Mutating a nanobody against TusB

The target is TusB, a sulfurtransferase complex subunit from Neptuniibacter: MTLHILNKSPSNTGVIKDMLQAVSENDSILMMEDAAYFVLEAHVAVFGSLPKSVQLYALSPDIEARGLSSKTPSIITLIDDKGFVQLCCDNSKTVSWF

The starting nanobody, numbered sequentially along its chain, is: QVQLQESGGGLVQAGGSLRLSCAASGTTISDNVVGWYRQAPGKERELVAGINNRGTTVYADSVKGRFTISRDNAKNTVYLQMNSLKPEDTAVYYCAVFLLKLSRGSRGYGYWGQGTQVTVSS

Predicted starting complex, target first:
């Protein structure tokens, strides 16, 4: 199981494409910083090609700081900083896409 | 070039204390997530404690109230203070860093130390 950490906004299409090609079944994706904007309806569809076993997370402080709390779809699990540390530590491999 | 060096392990009586250190080079500890893990013979490696770039900590239920993770940014070092040690705390303890801050266009990995043995006698 691999945790993919993404901090680039949706406008960084090259980085996103590279990450999506590397994601496998049972992997997790954590969106932080400007990647919080991926929760918006216009951008969340990019994850539609991923296996259903892939878990999607977003960091709640980054969501709240950008006013995105009410716009976060249910397929994205919001986590706080404690959840973030736990998620990093629970995966056998972590890859940052910065 | 990220390297982690654990120290501070050893033999201690039940009820005693040890302080583990994880000195890092090639990365800045305060920019990243750092975890202490342990692995006893015949068991899976388990998280003991973690600290993120904001200073938020997590602990395994089995160590809450007894263990404290902290860091010294000037020394680029993370600590695990282990109090009220029990025989079931006997394990090899590892630190690991999960990189959150990278140069543009780089990719980061989790890096692990070599481990330090902690043995708690009854």
């Amino acid at each position: 199981m691999t945790l993919h950490i993404l901090n680039k906004s949706p406008s960084n299409t090259g980085v996103i494409k590279d990450m999506l090609q590397a994601v496998s079944e049972n992997d997790s994706i954590l969106m932080m910083e400007d990647a919080a904007y991926f929760v918006l309806e216009a951008h969340v569809a990019v994850f539609g090609s991923l296996p259903k076993s892939v878990q999607l997370y977003a960091l709640s402080p980054d969501i709240e700081a950008r006013g995105l709390s009410s716009k976060t779809p249910s397929i994205i699990t919001l986590i706080d900083d404690k959840g973030f540390v736990q998620l990093c530590c629970d995966n056998s491999k972590t890859v940052s896409w910065f | 070039q990220v390297q982690l060096q654990e120290s501070g392990g050893g033999l201690v009586q039940a009820g005693g204390s040890l302080r583990l250190s994880c000195a890092a080079s090639g990365t800045t500890i305060s920019d990243n997530v750092v975890g202490w893990y342990r692995q006893a013979p015949g068991k899976e490696r388990e998280l003991v404690a973690g600290i993120n770039n904001r200073g938020t900590t997590v602990y395994a239920d089995s160590v809450k109230g007894r263990f404290t993770i902290s860091r010294d940014n000037a020394k680029n070092t993370v600590y695990l203070q282990m109090n009220s040690l029990k025989p079931e705390d006997t394990a090899v303890y590892y630190c690991a860093v999960f990189l959150l801050k990278l140069s543009r266009g780089s990719r980061g990995y989790g890096y692990w130390g070599q481990g330090t043995q902690v043995t708690v006698s009854s």

All structures and effects described here come from computation, and none has been confirmed by experiment.

The first mutant carries G110N in CDR3, and its predicted hold on the target is firmer than that of the starting design. The starting design cannot be placed reliably on TusB. Asparagine supplies an amide that glycine lacks, and it hydrogen bonds to the backbone of target S92 and T94 while resting against K93. These contacts probably help anchor the loop, and G110N is kept.

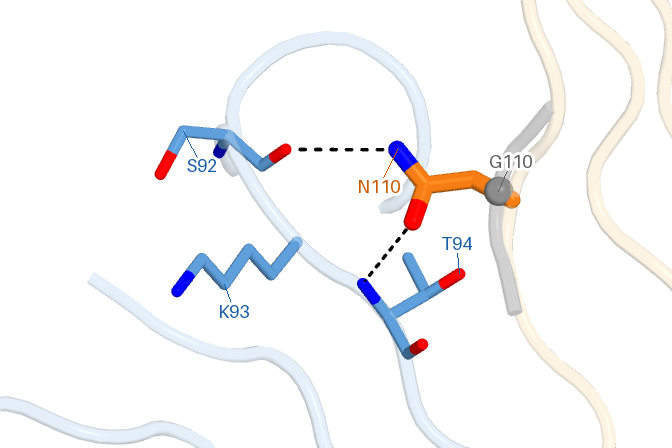
G110N beside target S92, K93 and T94, with the old residue in gray, the new one in orange and the target's residues in blue. Here and below, any dashes link polar atoms that lie close in one sampled model; only those that persist from model to model count as bonds in the text.

Against the best design so far, S106D in CDR3 is predicted to bind far more weakly. The serine forms a backbone-to-backbone hydrogen bond with target F98, whereas the mutant has no reliable binding position. A negative charge may be hard to accommodate so close to the target's backbone. Serine stays.

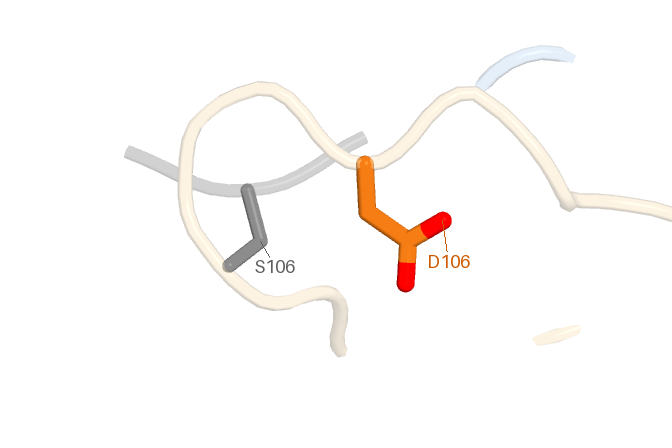
S106D laid onto the earlier design's pose, with no target residue near enough to be drawn.

Modeled next are N52L in CDR2 with F98I and S106G in CDR3, and they appear to enhance binding. Position 52 moves from target V85 to D81 and F84, where leucine offers the aromatic ring a nonpolar partner. The binder's smaller I98 retains contact with target C88 but gives up C89 and T94, and G106 preserves the bond to target F98. Framework residues R45 and L47 also make new contacts with the target helix spanning D81 to C89. A better fit along this helix may explain the gain, though no single mutation can be credited. All three are carried forward.

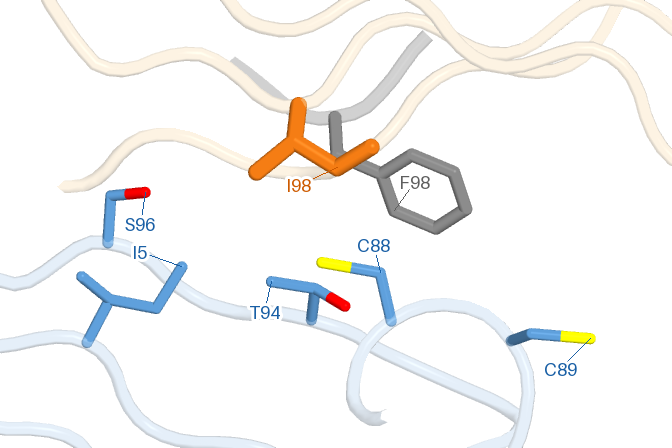
F98I with target I5, C88, C89, T94 and S96.

In comparison to the best design so far, the binder carrying G50I and V58I in CDR2 shows a large loss of predicted affinity. I50 presses against target V85, which glycine only grazed, and I58 meets target D81, K82 and V85 as valine did. However, framework Y37, R45 and L47 each lose a contact with the helix. The added bulk may push the framework away, and both mutations are dropped.

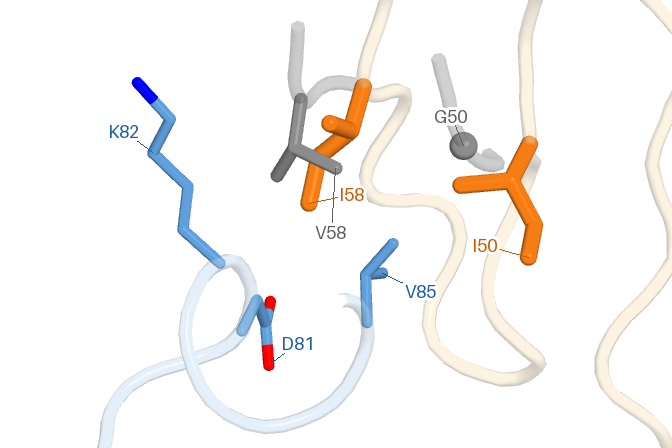
V58I and G50I with target D81, K82 and V85.

Introduced into the best design so far, K101R and L102G in CDR3 produce a gain in predicted binding. R101 lies against target F98, which lysine scarcely reached, although it also comes near the like charge of target K8. G102 gives up leucine's contact with that same ring. Arginine's flat guanidinium group suits an aromatic neighbor, and glycine may let the loop resettle, as shifts in its backbone hydrogen bonds suggest. The pair is kept.

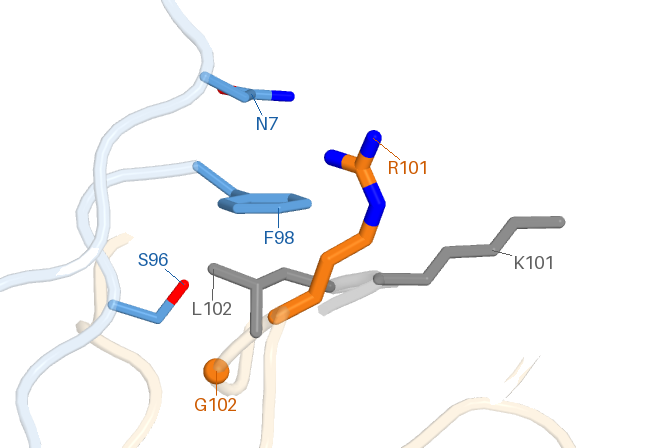
K101R and L102G with target N7, S96 and F98.

The mutant with Y109G and N110F in CDR3 is predicted to bind much worse. Removing the tyrosine ring leaves only glancing contact with target V95. F110 reaches target C88, but its side chain cannot hydrogen bond, and asparagine's bonds to target S92 and T94 disappear. Losing this polar anchor is a plausible cause, and neither mutation is retained.

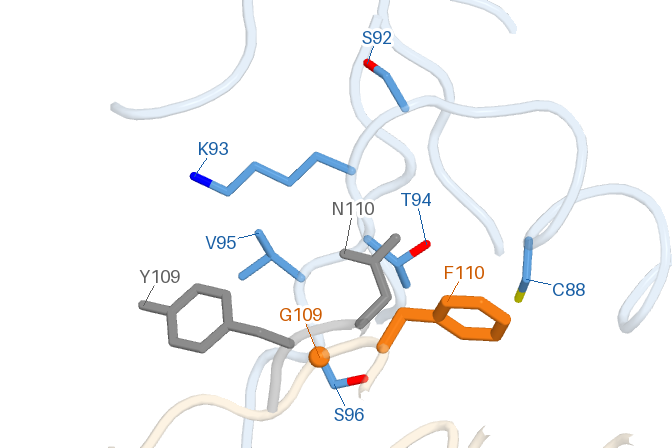
N110F and Y109G with target C88, S92, K93, T94, V95 and S96.

With Y59A in CDR2 and L100W and G108F in CDR3, the modeled hold on the target is far looser. Beforehand, the backbone of binder Y59 bonds to target K82, and those of L100 and G108 bond to target S96. Afterward, no dependable complex is predicted. Two large rings may crowd the target's terminal strand, K93 to F98, although the loss of tyrosine could also contribute. The mutant is set aside.

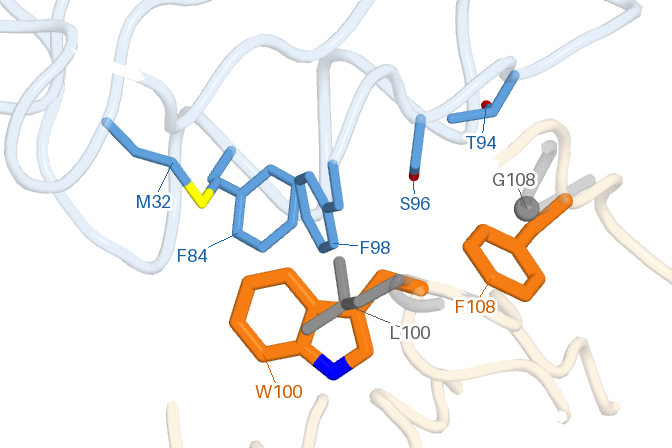
L100W and G108F with target M32, F84, T94, S96 and F98.

L100V with N110S, both in CDR3, gives stronger predicted binding than the best design so far. The backbone at position 100 switches from target S96 to N7, and binder L99 takes up the bond to S96. S110 leaves target S92 and K93 but bonds to the backbone of T94 through both its own backbone and its side chain. Binder R101 moves away from target K8 and F98 to form a salt bridge with E33, while binder G105 gains a backbone bond to target F98. The smaller side chains seem to let the loop pair more closely with the strand, and both are adopted.

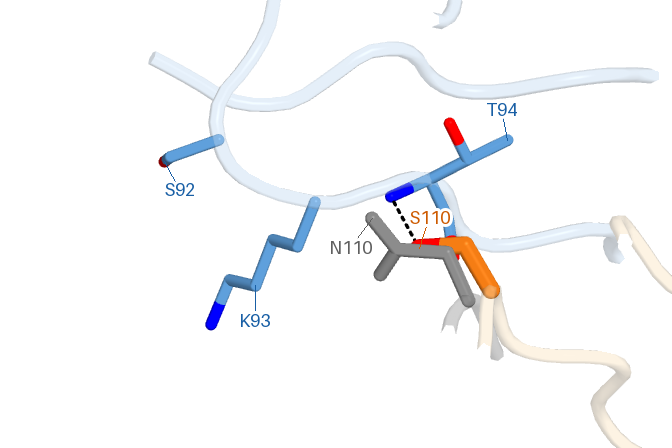
N110S with target S92, K93 and T94.

The CDR3 combination G102M, R104L and R107L appears in the model to impair binding. M102 gains contact with target F98, L104 loses arginine's faint touch on target N12 and F98, and L107 lies against target V95 and W97 as arginine did. Meanwhile, the binder's bonds from V100 to N7, R101 to E33 and G105 to F98 are lost. The nonpolar replacements may shift the loop, and they are not kept.

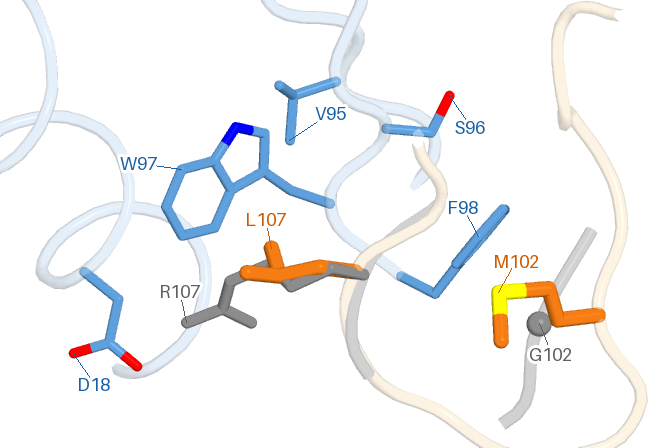
R107L and G102M with target D18, V95, S96, W97 and F98.

The binder carrying I98L and G108L in CDR3 shows a steep fall in predicted affinity. I98 had rested on target C88 and T94, and G108 had paired with the backbone of target S96, but the mutant cannot be placed with confidence. This is a second large loss involving a bulky residue at 108, which suggests that glycine is needed there, though neither mutant tests that alone. Both mutations are discarded.

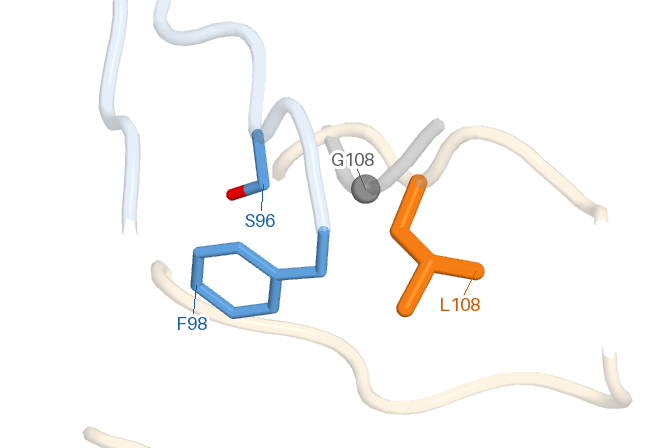
G108L with target S96 and F98.

Together, L52Y and R54H in CDR2 and R101N in CDR3 produce a large loss in computed binding. Y52 keeps target D81 and F84, reaches V85 and bonds to the backbone of D81, but binder Y37 and V58 lose their contact with V85. H54 and N101 give up the arginines' salt bridges to target D81 and E33, respectively. Crowding by tyrosine, the combined loss of charge, or both could be responsible. The best design so far is unchanged.

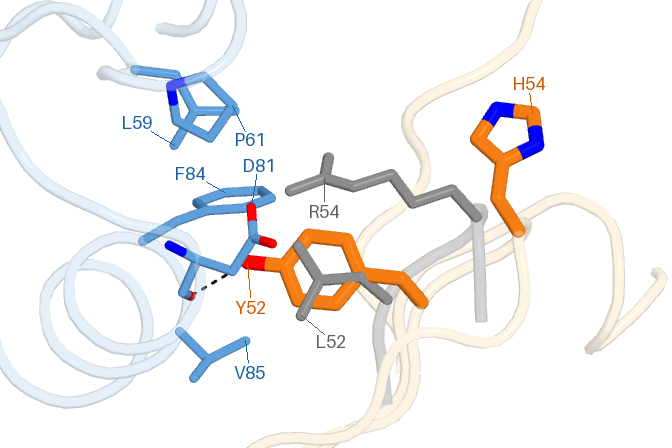
L52Y and R54H with target L59, P61, D81, F84 and V85.

The mutant with I98Q and R101M in CDR3 is expected to bind about as well as the best design so far. Q98 keeps target C88 and T94, reaches I5 and hydrogen bonds to S96. The uncharged M101 loses the bridge to target E33 and only brushes F98. Either that bridge matters little or glutamine compensates for it. Neither mutation is taken up.

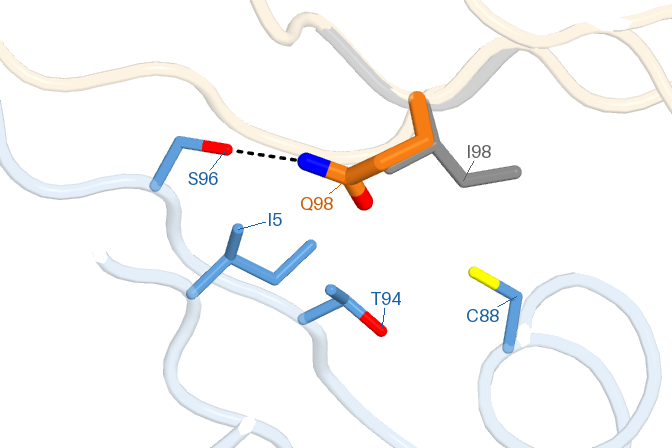
I98Q with target I5, C88, T94 and S96.

With V58R in CDR2 and G105Y and G106M in CDR3, the predicted grip on TusB is much looser. V58 had nestled against target D81, K82 and V85, and both glycines had bonded to the backbone of target F98. The mutant has no reliable placement. Arginine may be repelled by K82, or the larger residues may distort a turn that relies on glycine's flexibility. All three are dropped.

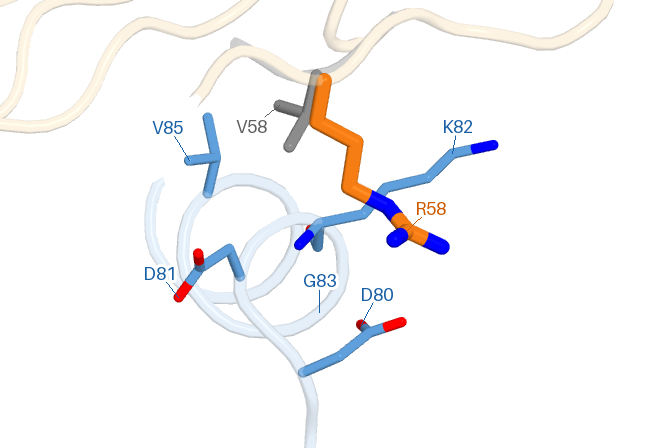
V58R laid onto the earlier design's pose, with target D80, D81, K82, G83 and V85.

Y109W with S110H in CDR3 is computed to bind far more weakly. W109 adds target K93 to the contact with V95, and H110 reaches target C88 while still bonding to T94. Binder Y37 loses its contact with target V85, but the contacts do not readily explain so large a drop. Neither mutation is kept.

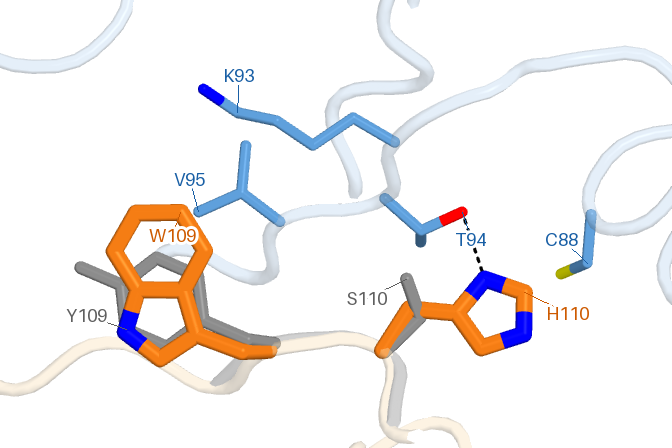
S110H and Y109W with target C88, K93, T94 and V95.

Modeled together, G106S and Y109S in CDR3 appear to leave binding essentially unaffected. S106 maintains the backbone bond to target F98. S109 only skims target V95 and its neighbors, while binder V100 gains contact with target M32. The tyrosine ring therefore seems dispensable here, but with no gain the pair is not adopted.

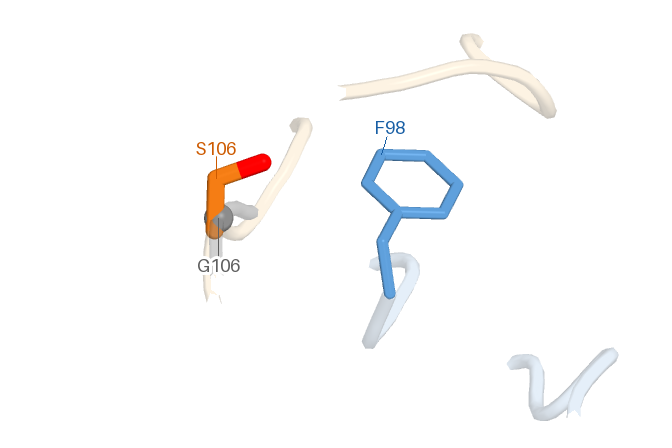
G106S with target F98.

The binder carrying R54S in CDR2 and I98V in CDR3 shows no real change in predicted affinity. S54 loses the salt bridge to target D81, and V98 meets target C88 and T94 just as isoleucine did. Binder V100 also loses its bond to target N7. Neither lost interaction seems essential, and the best design so far stands.

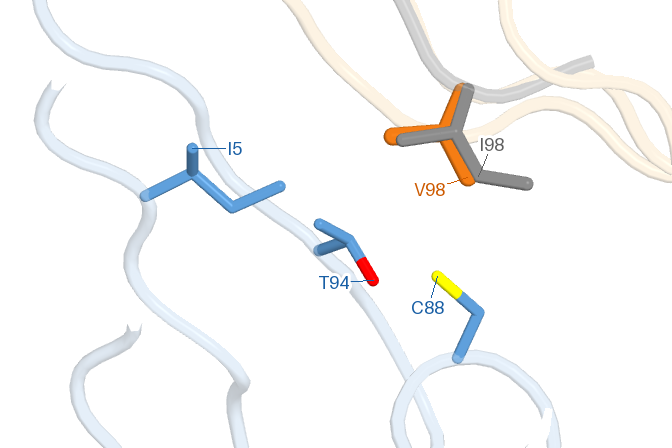
I98V with target I5, C88 and T94.

The best design overall carries N52L, F98I, L100V, K101R, L102G, S106G and G110S. It has a confidently modeled interface and is predicted to bind far better than the starting design.

Its sequence is: QVQLQESGGGLVQAGGSLRLSCAASGTTISDNVVGWYRQAPGKERELVAGILNRGTTVYADSVKGRFTISRDNAKNTVYLQMNSLKPEDTAVYYCAVILVRGSRGGRGYSYWGQGTQVTVSS

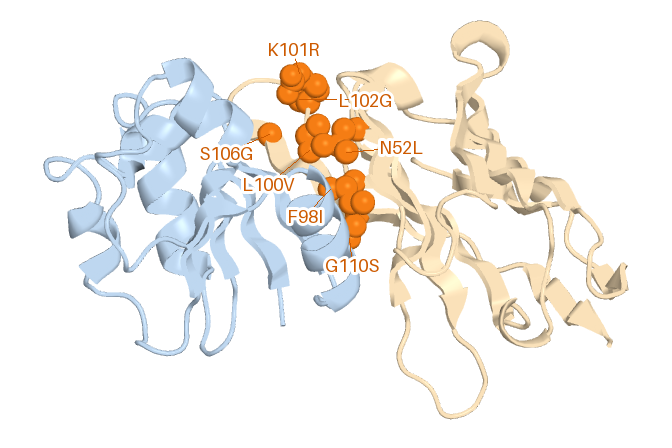
The final complex, with the target in pale blue, the binder in pale orange and the side chains that differ from the start as orange spheres.

The predictions favor a binder that engages two features of TusB. Along the terminal strand, CDR3 supplies backbone hydrogen bonds to target T94, S96 and F98, while binder R107 covers target V95 and W97. This arrangement favors glycine at binder positions 105 and 108, glycine or serine at 106, and a small polar residue such as serine or asparagine at 110. Along the helix from target D81 to C89, it favors moderately sized nonpolar side chains at binder positions 47, 52 and 58, with framework Y37 and R45 bonding to the target's backbone. Binder position 98, facing target C88 and T94, suits isoleucine and appears to tolerate valine or glutamine.

The salt bridges from binder R54 and R101 can each be lost without a net predicted cost, at least alongside a change at 98. The predictions most clearly disfavor aspartate at 106. More tentatively, since these mutations come in groups, they warn against bulky residues at 105, 106, 108 and 110, and against enlarging the CDR2 side chains around target V85.